User: The target is a ComK family protein.

Target sequence: MDWKEVKRFAYAGQAFIPVNVENRGDSVKLFFRSGETKLLDVQSSLFLKRLLTFFGTSISINRHRYGELVGKKQLVPIVLSYGFTIIPFNVREPVGRQSRVGWFVSREIEQFRQRSPQCTTIHLLSGHQIPVFHSRKFCIDQLKNAKWIEMCYGEIHEPHRRQWINGSAVCETVVM

Starting minibinder: FEQYAHLTLTQFMKAMKKQAKPELDAALARLDAEQGTDNFVSQSLEAWRPVLEKMLAKIREWKRRKREAAQ

Backbone model:
């Protein structure tokens, strides 16, 4: 996997989910704002790791710093940059050591529609619909958690640096 | 401030999230009543923003006072 697909996802991605493809094994399906989908012959966990590396972070760093903030040890949302947050949901039953987690760009989600007490469909702005193994309330709580982490991003990660105000960077100029 | 002076930053942020919960829930309820479910996520994020920004302002003020108290 080259950096081309990671870069494209960073600019136009809506979600990526693990899929099991006959004669390929475990793969990752990418969803794009255009409505295009793309299947990559790599595991979703590897794609996630490469995406996080591209933005200079990791799952362990994010879980350590932000998990307590939202009271969670698992399924912790990740802020990749200001205004670019990915939210984890379980999209399939567990399959051995393979990930069951799909990742959704918060601003690309249109709606959560409950199908049963433990199943919700995530509607993407492109019109794609992805079932997740959670209640609608859980999905909304995850959205709240993601937004709160995003709002607190600068206060936790870089407490003595630039402050972000109303989505814009406000830089202190230091004259030495 | 005195009520929260013994907390770490993360503990205070968690307390502010809890304090915001009624306003966040009220904003969500109004949204469901007014516009149904279309564009629900985008509208929820925007409805929550001013409440969360108010809490972030409290966090910044708490940090300022904590720094002054330590000097």
């Amino acid at each position: 996997m080259d950096w081309k697909e990671v870069k494209r996802f960073a600019y136009a991605g809506q979600a990526f989910i693990p899929v099991n493809v006959e004669n390929r094994g475990d793969s990752v399906k990418l969803f794009f704002r255009s409505g295009e989908t793309k299947l990559l012959d790599v595991q979703s966990s590897l794609f996630l790791k490469r995406l996080l590396t591209f933005f200079g972070t990791s799952i362990s760093i994010n879980r350590h710093r932000y998990g307590e903030l939202v009271g969670k040890k698992q399924l912790v949302p990740i802020v990749l940059s200001y205004g670019f947050t990915i939210i984890p949901f379980n999209v399939r039953e567990p399959v051995g050591r393979q990930s069951r987690v799909g990742w959704f760009v918060s601003r690309e989600i249109e709606q959560f529609r409950q199908r049963s007490p433990q199943c919700t469909t995530i509607h993407l702005l492109s019109g794609h619909q992805i079932p997740v193994f959670h209640s609608r309330k859980f999905c909304i709580d995850q959205l709240k958690n993601a937004k709160w982490i995003e709002m607190c991003y600068g206060e936790i990660h870089e407490p003595h640096r630039r402050q972000w105000i109303n989505g814009s960077a406000v830089c202190e100029t230091v004259v030495m | 401030f005195e009520q929260y002076a013994h907390l770490t930053l993360t503990q205070f942020m968690k307390a502010m999230k809890k304090q915001a919960k009624p306003e966040l829930d009220a904003a969500l309820a109004r949204l469901d009543a007014e516009q149904g479910t279309d564009n629900f996520v985008s509208q929820s994020l925007e409805a929550w923003r001013p409440v969360l920004e108010k809490m972030l302002a409290k966090i910044r003020e708490w940090k300022r006072r904590k720094r002054e108290a330590a000097q």

All structures and outcomes here are computed predictions, and none has been confirmed by experiment.

What does Met13Val + Arg60Tyr do to the binder in the first round?

Advisor: In the binder's first helix, Met13 rests against target Leu69, Cys152, Glu155 and Ile156. In its second, Arg60 forms a salt bridge with target Glu155 and a hydrogen bond with Gln163. The variant is expected to be a weaker binder, so the start remains the template. Val13 touches only Leu69 and Trp148, while Tyr60 hydrogen-bonds to Glu155. Shorter reach or the lost charge pair could be responsible.

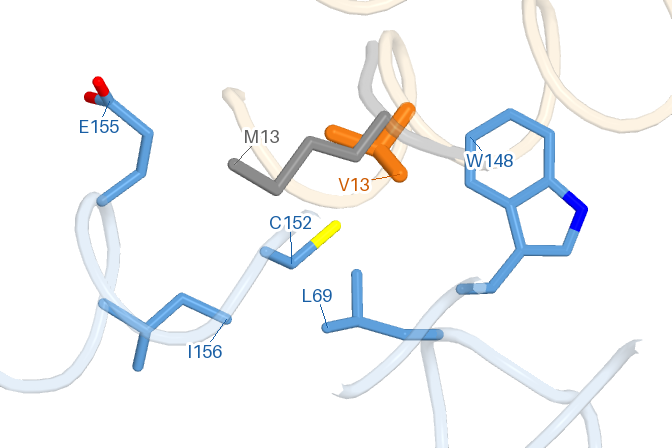
Met13Val is shown near target Leu69, Trp148, Cys152 and Ile156, with the old side chain gray, the new one orange and target residues blue. Only one of the repeated predictions is pictured each time, with dashes for its possible hydrogen bonds; the text goes by what most predictions agree on, which may be fewer bonds.

User: What about Leu45Pro + Met55Phe?

Advisor: Both are in the second helix, Leu45 against target Leu143 and Lys147, and Met55 against Trp148. The calculation disfavors the pair. Phe55 keeps Trp148, but Pro45 has no lasting contact, and the binder shifts, losing two backbone hydrogen bonds from its loop. Proline may distort the helix, though its effect is not isolated.

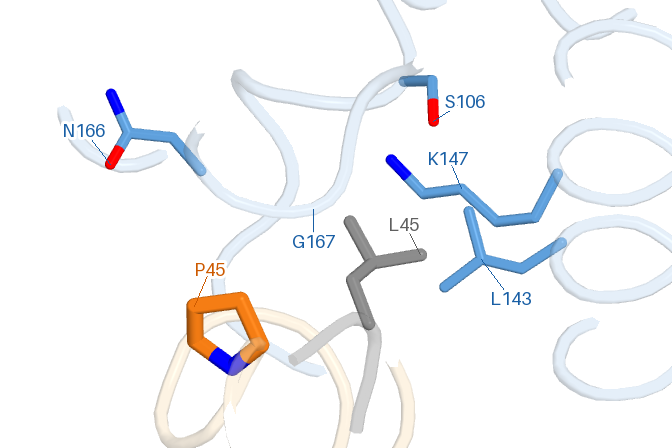
Leu45Pro is shown with target Leu143 and Lys147.

User: And Met13Tyr + Lys17Ile?

Advisor: Met13 lies in the target patch around Leu69 and Cys152. One turn along, Lys17 hydrogen-bonds to target Asn145 and leans on Trp148. These changes are predicted to be severely damaging. No reliable bound arrangement emerges, so crowding by tyrosine and loss of lysine's hydrogen bond are only possibilities.

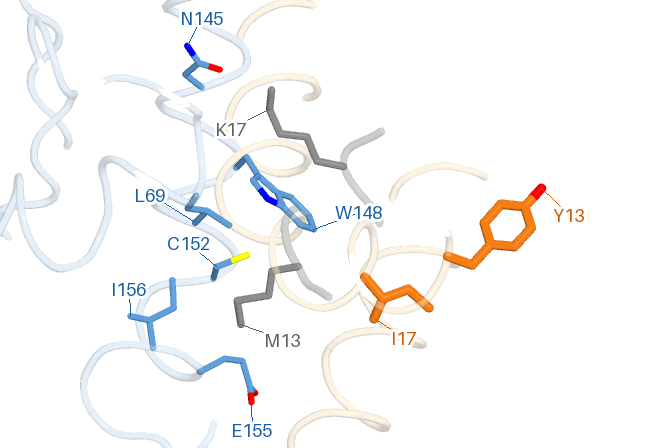
Met13Tyr + Lys17Ile is laid onto the template's pose near target Leu69, Asn145, Trp148 and Cys152.

User: How does Asp25Leu fare?

Advisor: Asp25, in the first helix, makes a salt bridge with target Lys144. Predicted affinity decreases sharply, and the binder cannot be placed with confidence. Leucine is similar in size but uncharged, which suggests that the charge pair matters.

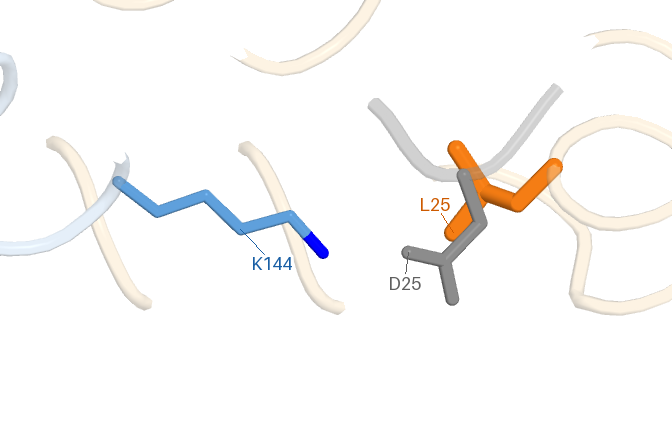
Asp25Leu is laid onto the template's pose beside target Lys144.

User: What happens with Phe40Trp?

Advisor: Phe40, in the loop between the binder's helices, touches target Gln111, Arg136 and Ile140 and shares a backbone hydrogen bond with Glu110. The change is predicted to be tolerated, without gain, so the template stays. Trp40 keeps that bond and trades Arg136 for Phe112, while binder Thr37 loses its bond to Gln111. Either aromatic ring seems to suit this surface.

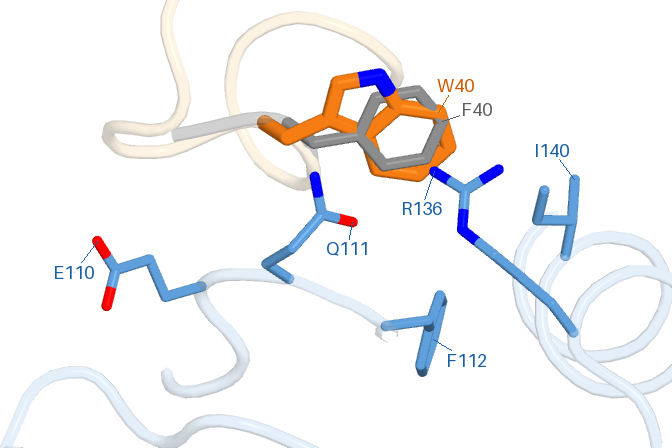
Phe40Trp is shown among target Glu110, Gln111, Phe112, Arg136 and Ile140.

User: And Asp25Trp?

Advisor: This again replaces the partner of target Lys144. It is computed to be highly unfavorable, with no dependable bound structure. Two hydrophobic residues of different sizes fare alike, pointing to the missing negative charge as the likely cause.

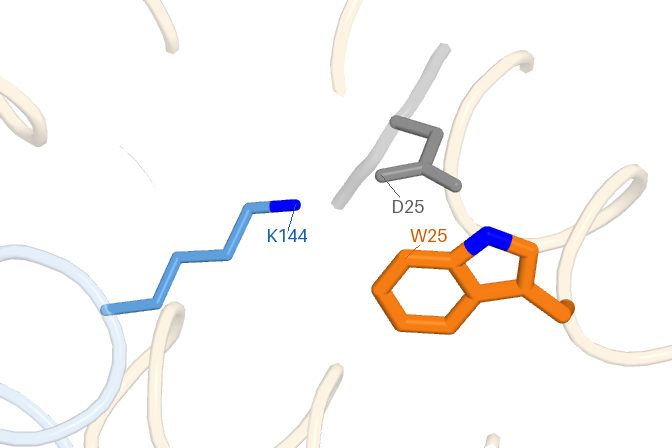
Asp25Trp is laid onto the template's pose next to target Lys144.

User: What does Leu9Lys do?

Advisor: Leu9, in the first helix, only grazes target Glu155. Predicted affinity decreases. Lys9 just brushes target Ile156, and binder Met13 loses contact with Glu155 and Ile156. The cost may be indirect, with the new charge unsettling its neighbor's packing.

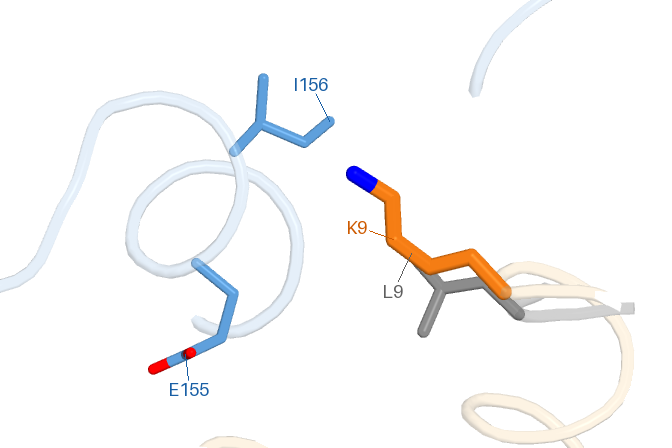
Leu9Lys is shown near target Glu155 and Ile156.

User: How about Lys17Arg?

Advisor: Lys17 bonds to target Asn145 and lies against Trp148. This change is predicted to be advantageous and enters the template. Arg17 keeps both contacts and also reaches target Val70, touching it and hydrogen-bonding to its backbone. Binder Ala20 gains contact with Trp148 as Ile59 loses it. Arginine's length and extra hydrogen-bond donors probably let it bridge two target helices.

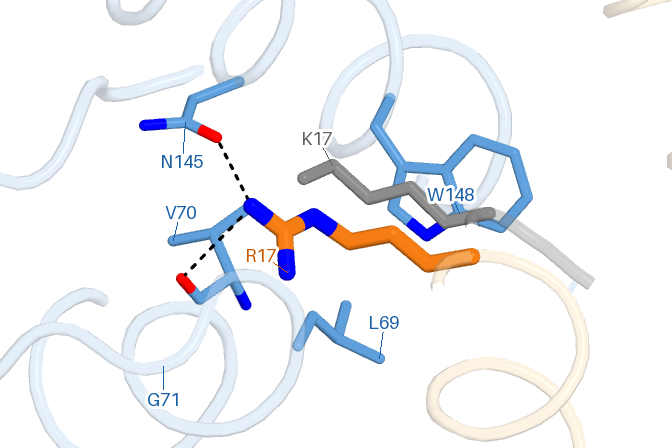
Lys17Arg is shown with target Val70, Asn145 and Trp148.

User: On that template, what about Lys63Tyr?

Advisor: Lys63, late in the second helix, holds target Glu155 through a salt bridge and a hydrogen bond to its backbone. The variant is expected to be a much weaker binder. Tyr63 finds no stable partner, and binder Arg17 loses its bond to Val70. A neutral ring apparently cannot replace the flexible, positively charged lysine.

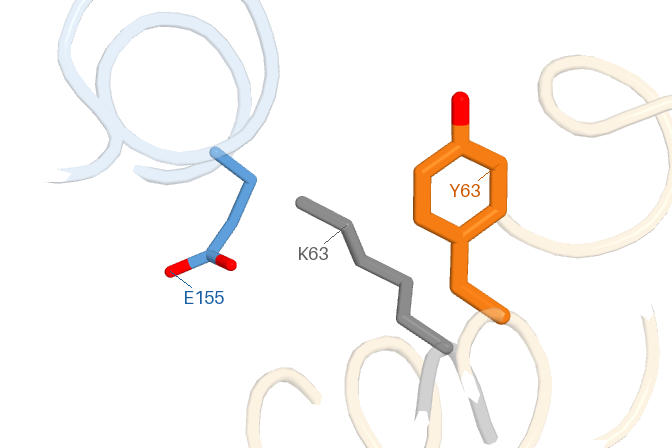
Lys63Tyr is shown beside target Glu155.

User: What does Met13Val do alone?

Advisor: In this template, Met13 contacts target Leu69, Cys152 and Ile156. The calculation strongly disfavors the change. Val13 retains Leu69 and picks up Trp148, but gives up Cys152 and Ile156. The short, branched side chain probably cannot span the patch that methionine covers.

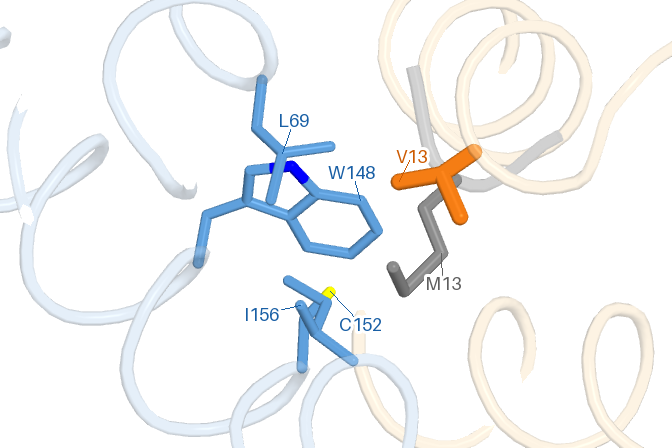
Met13Val is shown among target Leu69, Trp148, Cys152 and Ile156.

User: And Arg17Ile + Val41His?

Advisor: Arg17 engages target Val70, Asn145 and Trp148. Val41, at the start of the second helix, nestles among target Ile109, Glu110, Phe112 and Leu143. Predicted affinity decreases greatly. Ile17 keeps only Trp148, while His41 loses Phe112 and adds a hydrogen bond to the backbone of target Ser106. Both the lost bonds at 17 and a polar ring in a largely hydrophobic site could contribute.

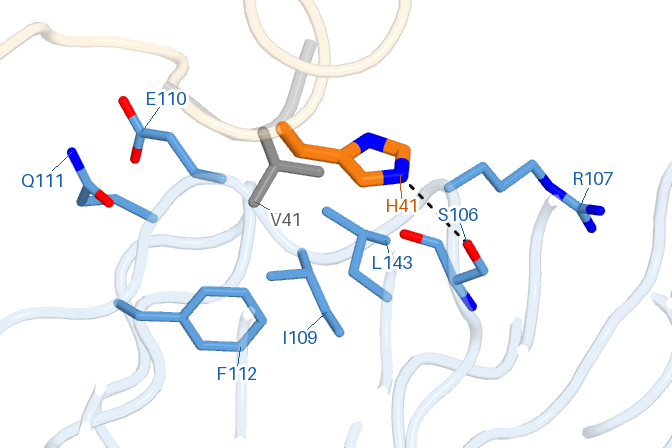
Val41His is shown with target Ser106, Ile109, Glu110, Phe112 and Leu143.

User: What about Arg17Phe + Val41Tyr?

Advisor: The same residues are replaced, Arg17 by target Val70, Asn145 and Trp148, and Val41 by Ile109 and Phe112. The pair is computed to be about neutral and is not carried forward. Phe17 touches Val70 and Trp148 without hydrogen bonds. Tyr41 lies against target Ser106, Arg107 and Leu143, lacking valine's backbone bond to Glu110. Aromatic packing may make up for the lost bonds, or one change may offset the other.

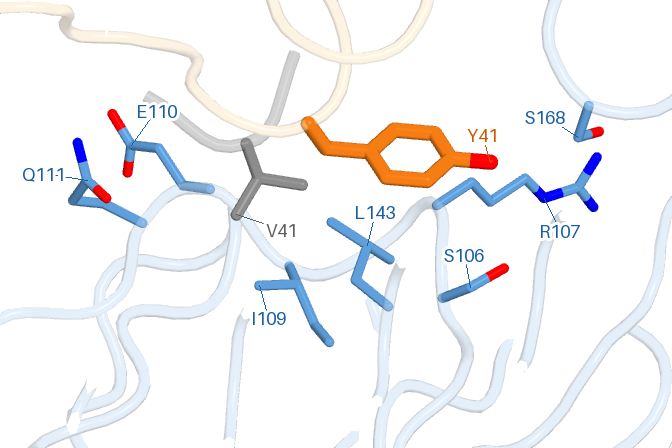
Val41Tyr is shown near target Ser106, Arg107, Glu110 and Leu143.

User: How does Asn39Asp + Ile59Met fare?

Advisor: Asn39 in the loop scarcely reaches target Glu110, and Ile59 in the second helix only skims Met151 and Glu155. The combination is computed to be unfavorable. Asp39 remains marginal, while Met59 settles against Glu155. Repulsion between Asp39 and Glu110 is conceivable, but the contacts offer no clear explanation.

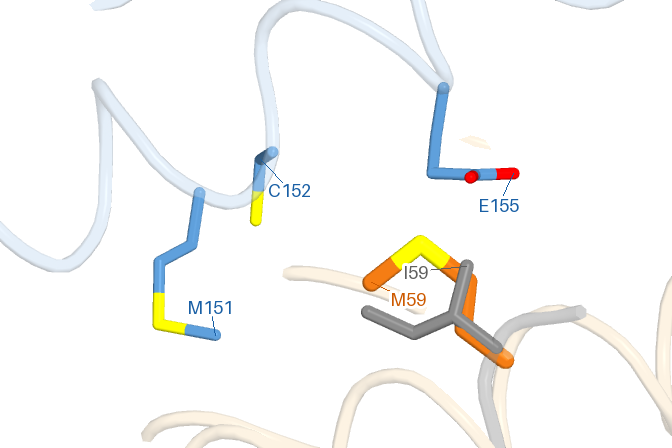
Ile59Met is shown with target Met151, Cys152 and Glu155.

User: And Asn39Glu?

Advisor: Asn39 still has just its faint contact with target Glu110. This variant is expected to be a stronger binder and becomes the template. Glu39 forms a salt bridge with target Arg113 and a backbone hydrogen bond with Phe112, lying against both, although binder Thr37 and Phe40 lose backbone bonds. Glutamate is one carbon longer than aspartate, which may bring its charge within reach of the arginine.

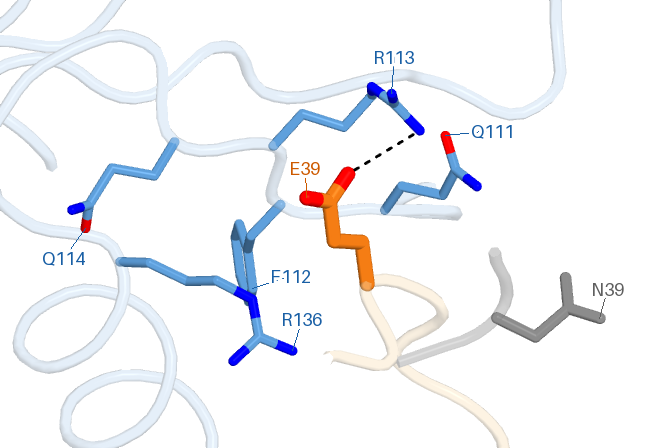
Asn39Glu is shown near target Phe112, Arg113 and Arg136, with the old binder laid onto the new pose.

User: What happens with Arg17Tyr + Ser44Ile?

Advisor: Arg17 now bonds to target Asn145 and the backbones of Leu69 and Val70, and touches Trp148. Ser44, in the second helix, hardly meets target Ile140. Predicted affinity increases, and both changes join the template. Tyr17 fits against target Val70, Lys144 and Trp148 and hydrogen-bonds to the side chain and backbone of Asn145. Ile44 makes only glancing contacts. Binder Asp32 gains a salt bridge with target Arg136, while Glu39 leaves Phe112. Tyrosine plausibly helps by combining a ring with a hydroxyl group, but neither change is assessed alone.

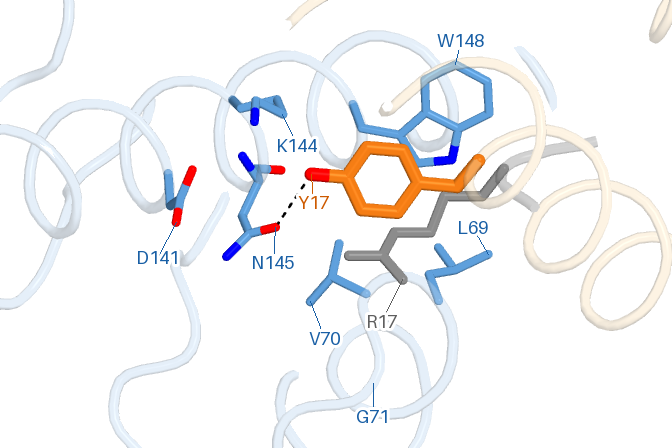
Arg17Tyr is shown among target Val70, Lys144, Asn145 and Trp148.

User: What does Thr10Gly do?

Advisor: Thr10, in the first helix, rests on target Leu69. Predicted affinity is essentially unchanged, so the template keeps threonine. Gly10 hardly reaches Leu69, and the second helix loses contacts with target Val174 and Met176. These contacts seem to contribute little.

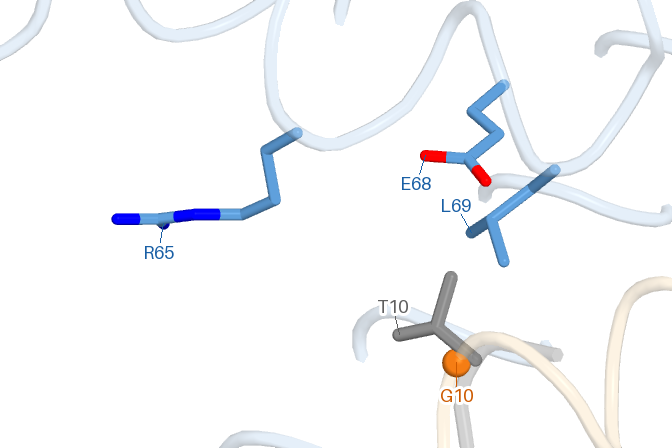
Thr10Gly is shown near target Arg65, Glu68 and Leu69.

User: And Leu56Arg?

Advisor: Leu56, in the second helix, touches target Met151, Glu155 and Val174. The change is predicted to be tolerated but brings no advantage, and the template stands. Arg56 keeps Met151 and Glu155 and loses Val174. Its hydrocarbon stem may stand in for leucine.

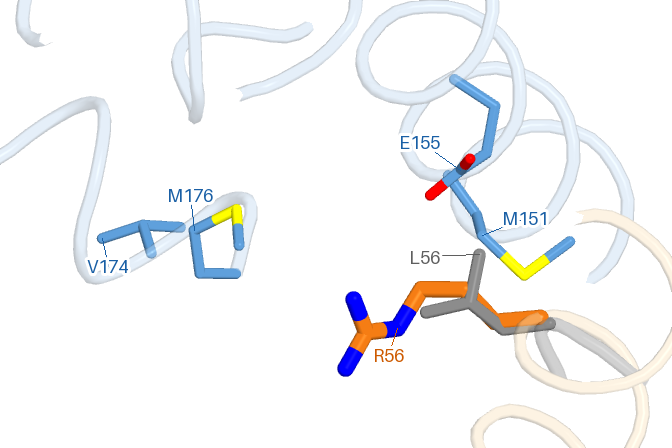
Leu56Arg is shown with target Met151, Glu155, Val174 and Met176.

User: Which design comes out best, and what does this target want from a binder?

Advisor: The best carries Lys17Tyr + Asn39Glu + Ser44Ile relative to the start. It is expected to be a much stronger binder, and its interface is predicted with confidence.

Its sequence: FEQYAHLTLTQFMKAMYKQAKPELDAALARLDAEQGTDEFVSQILEAWRPVLEKMLAKIREWKRRKREAAQ

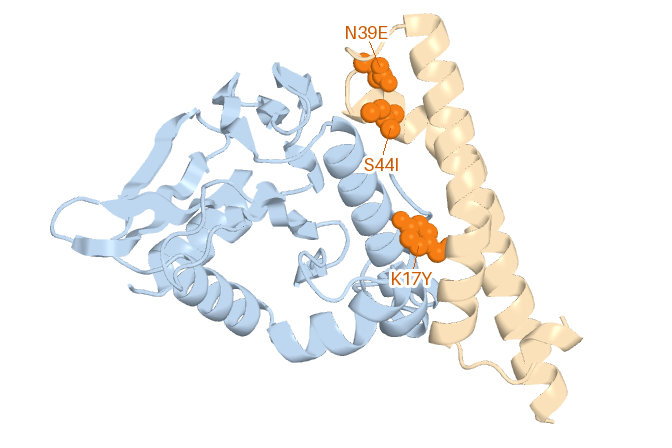
The whole complex is shown with the target pale blue, the binder pale orange and the side chains that differ from the start as orange spheres.

The predictions favor a hydrophobic face bordered by charge pairs. Binder Met16, Ala20, Leu52, Met55 and Ile59 gather around target Trp148, while Val41, Leu45 and Trp48 cover Leu143. Binder position 13 does best with long, flexible methionine. Position 17 suits a large side chain that reaches both target Val70 and Trp148, preferably one that also hydrogen-bonds to Asn145.

Around that face, the calculation favors an acid at binder 25 for target Lys144, lysine at 63 for Glu155, and glutamate at 39, which pairs first with target Arg113 and, in the best design, with Arg136. Binder positions 10, 40 and 56 each tolerate the one replacement tried.

The predictions argue against hydrophobic residues at 25, tyrosine at 63, valine at 13 and lysine at 9. Isoleucine at 17, histidine at 41 and proline at 45 also warrant caution, though each appears only alongside another change.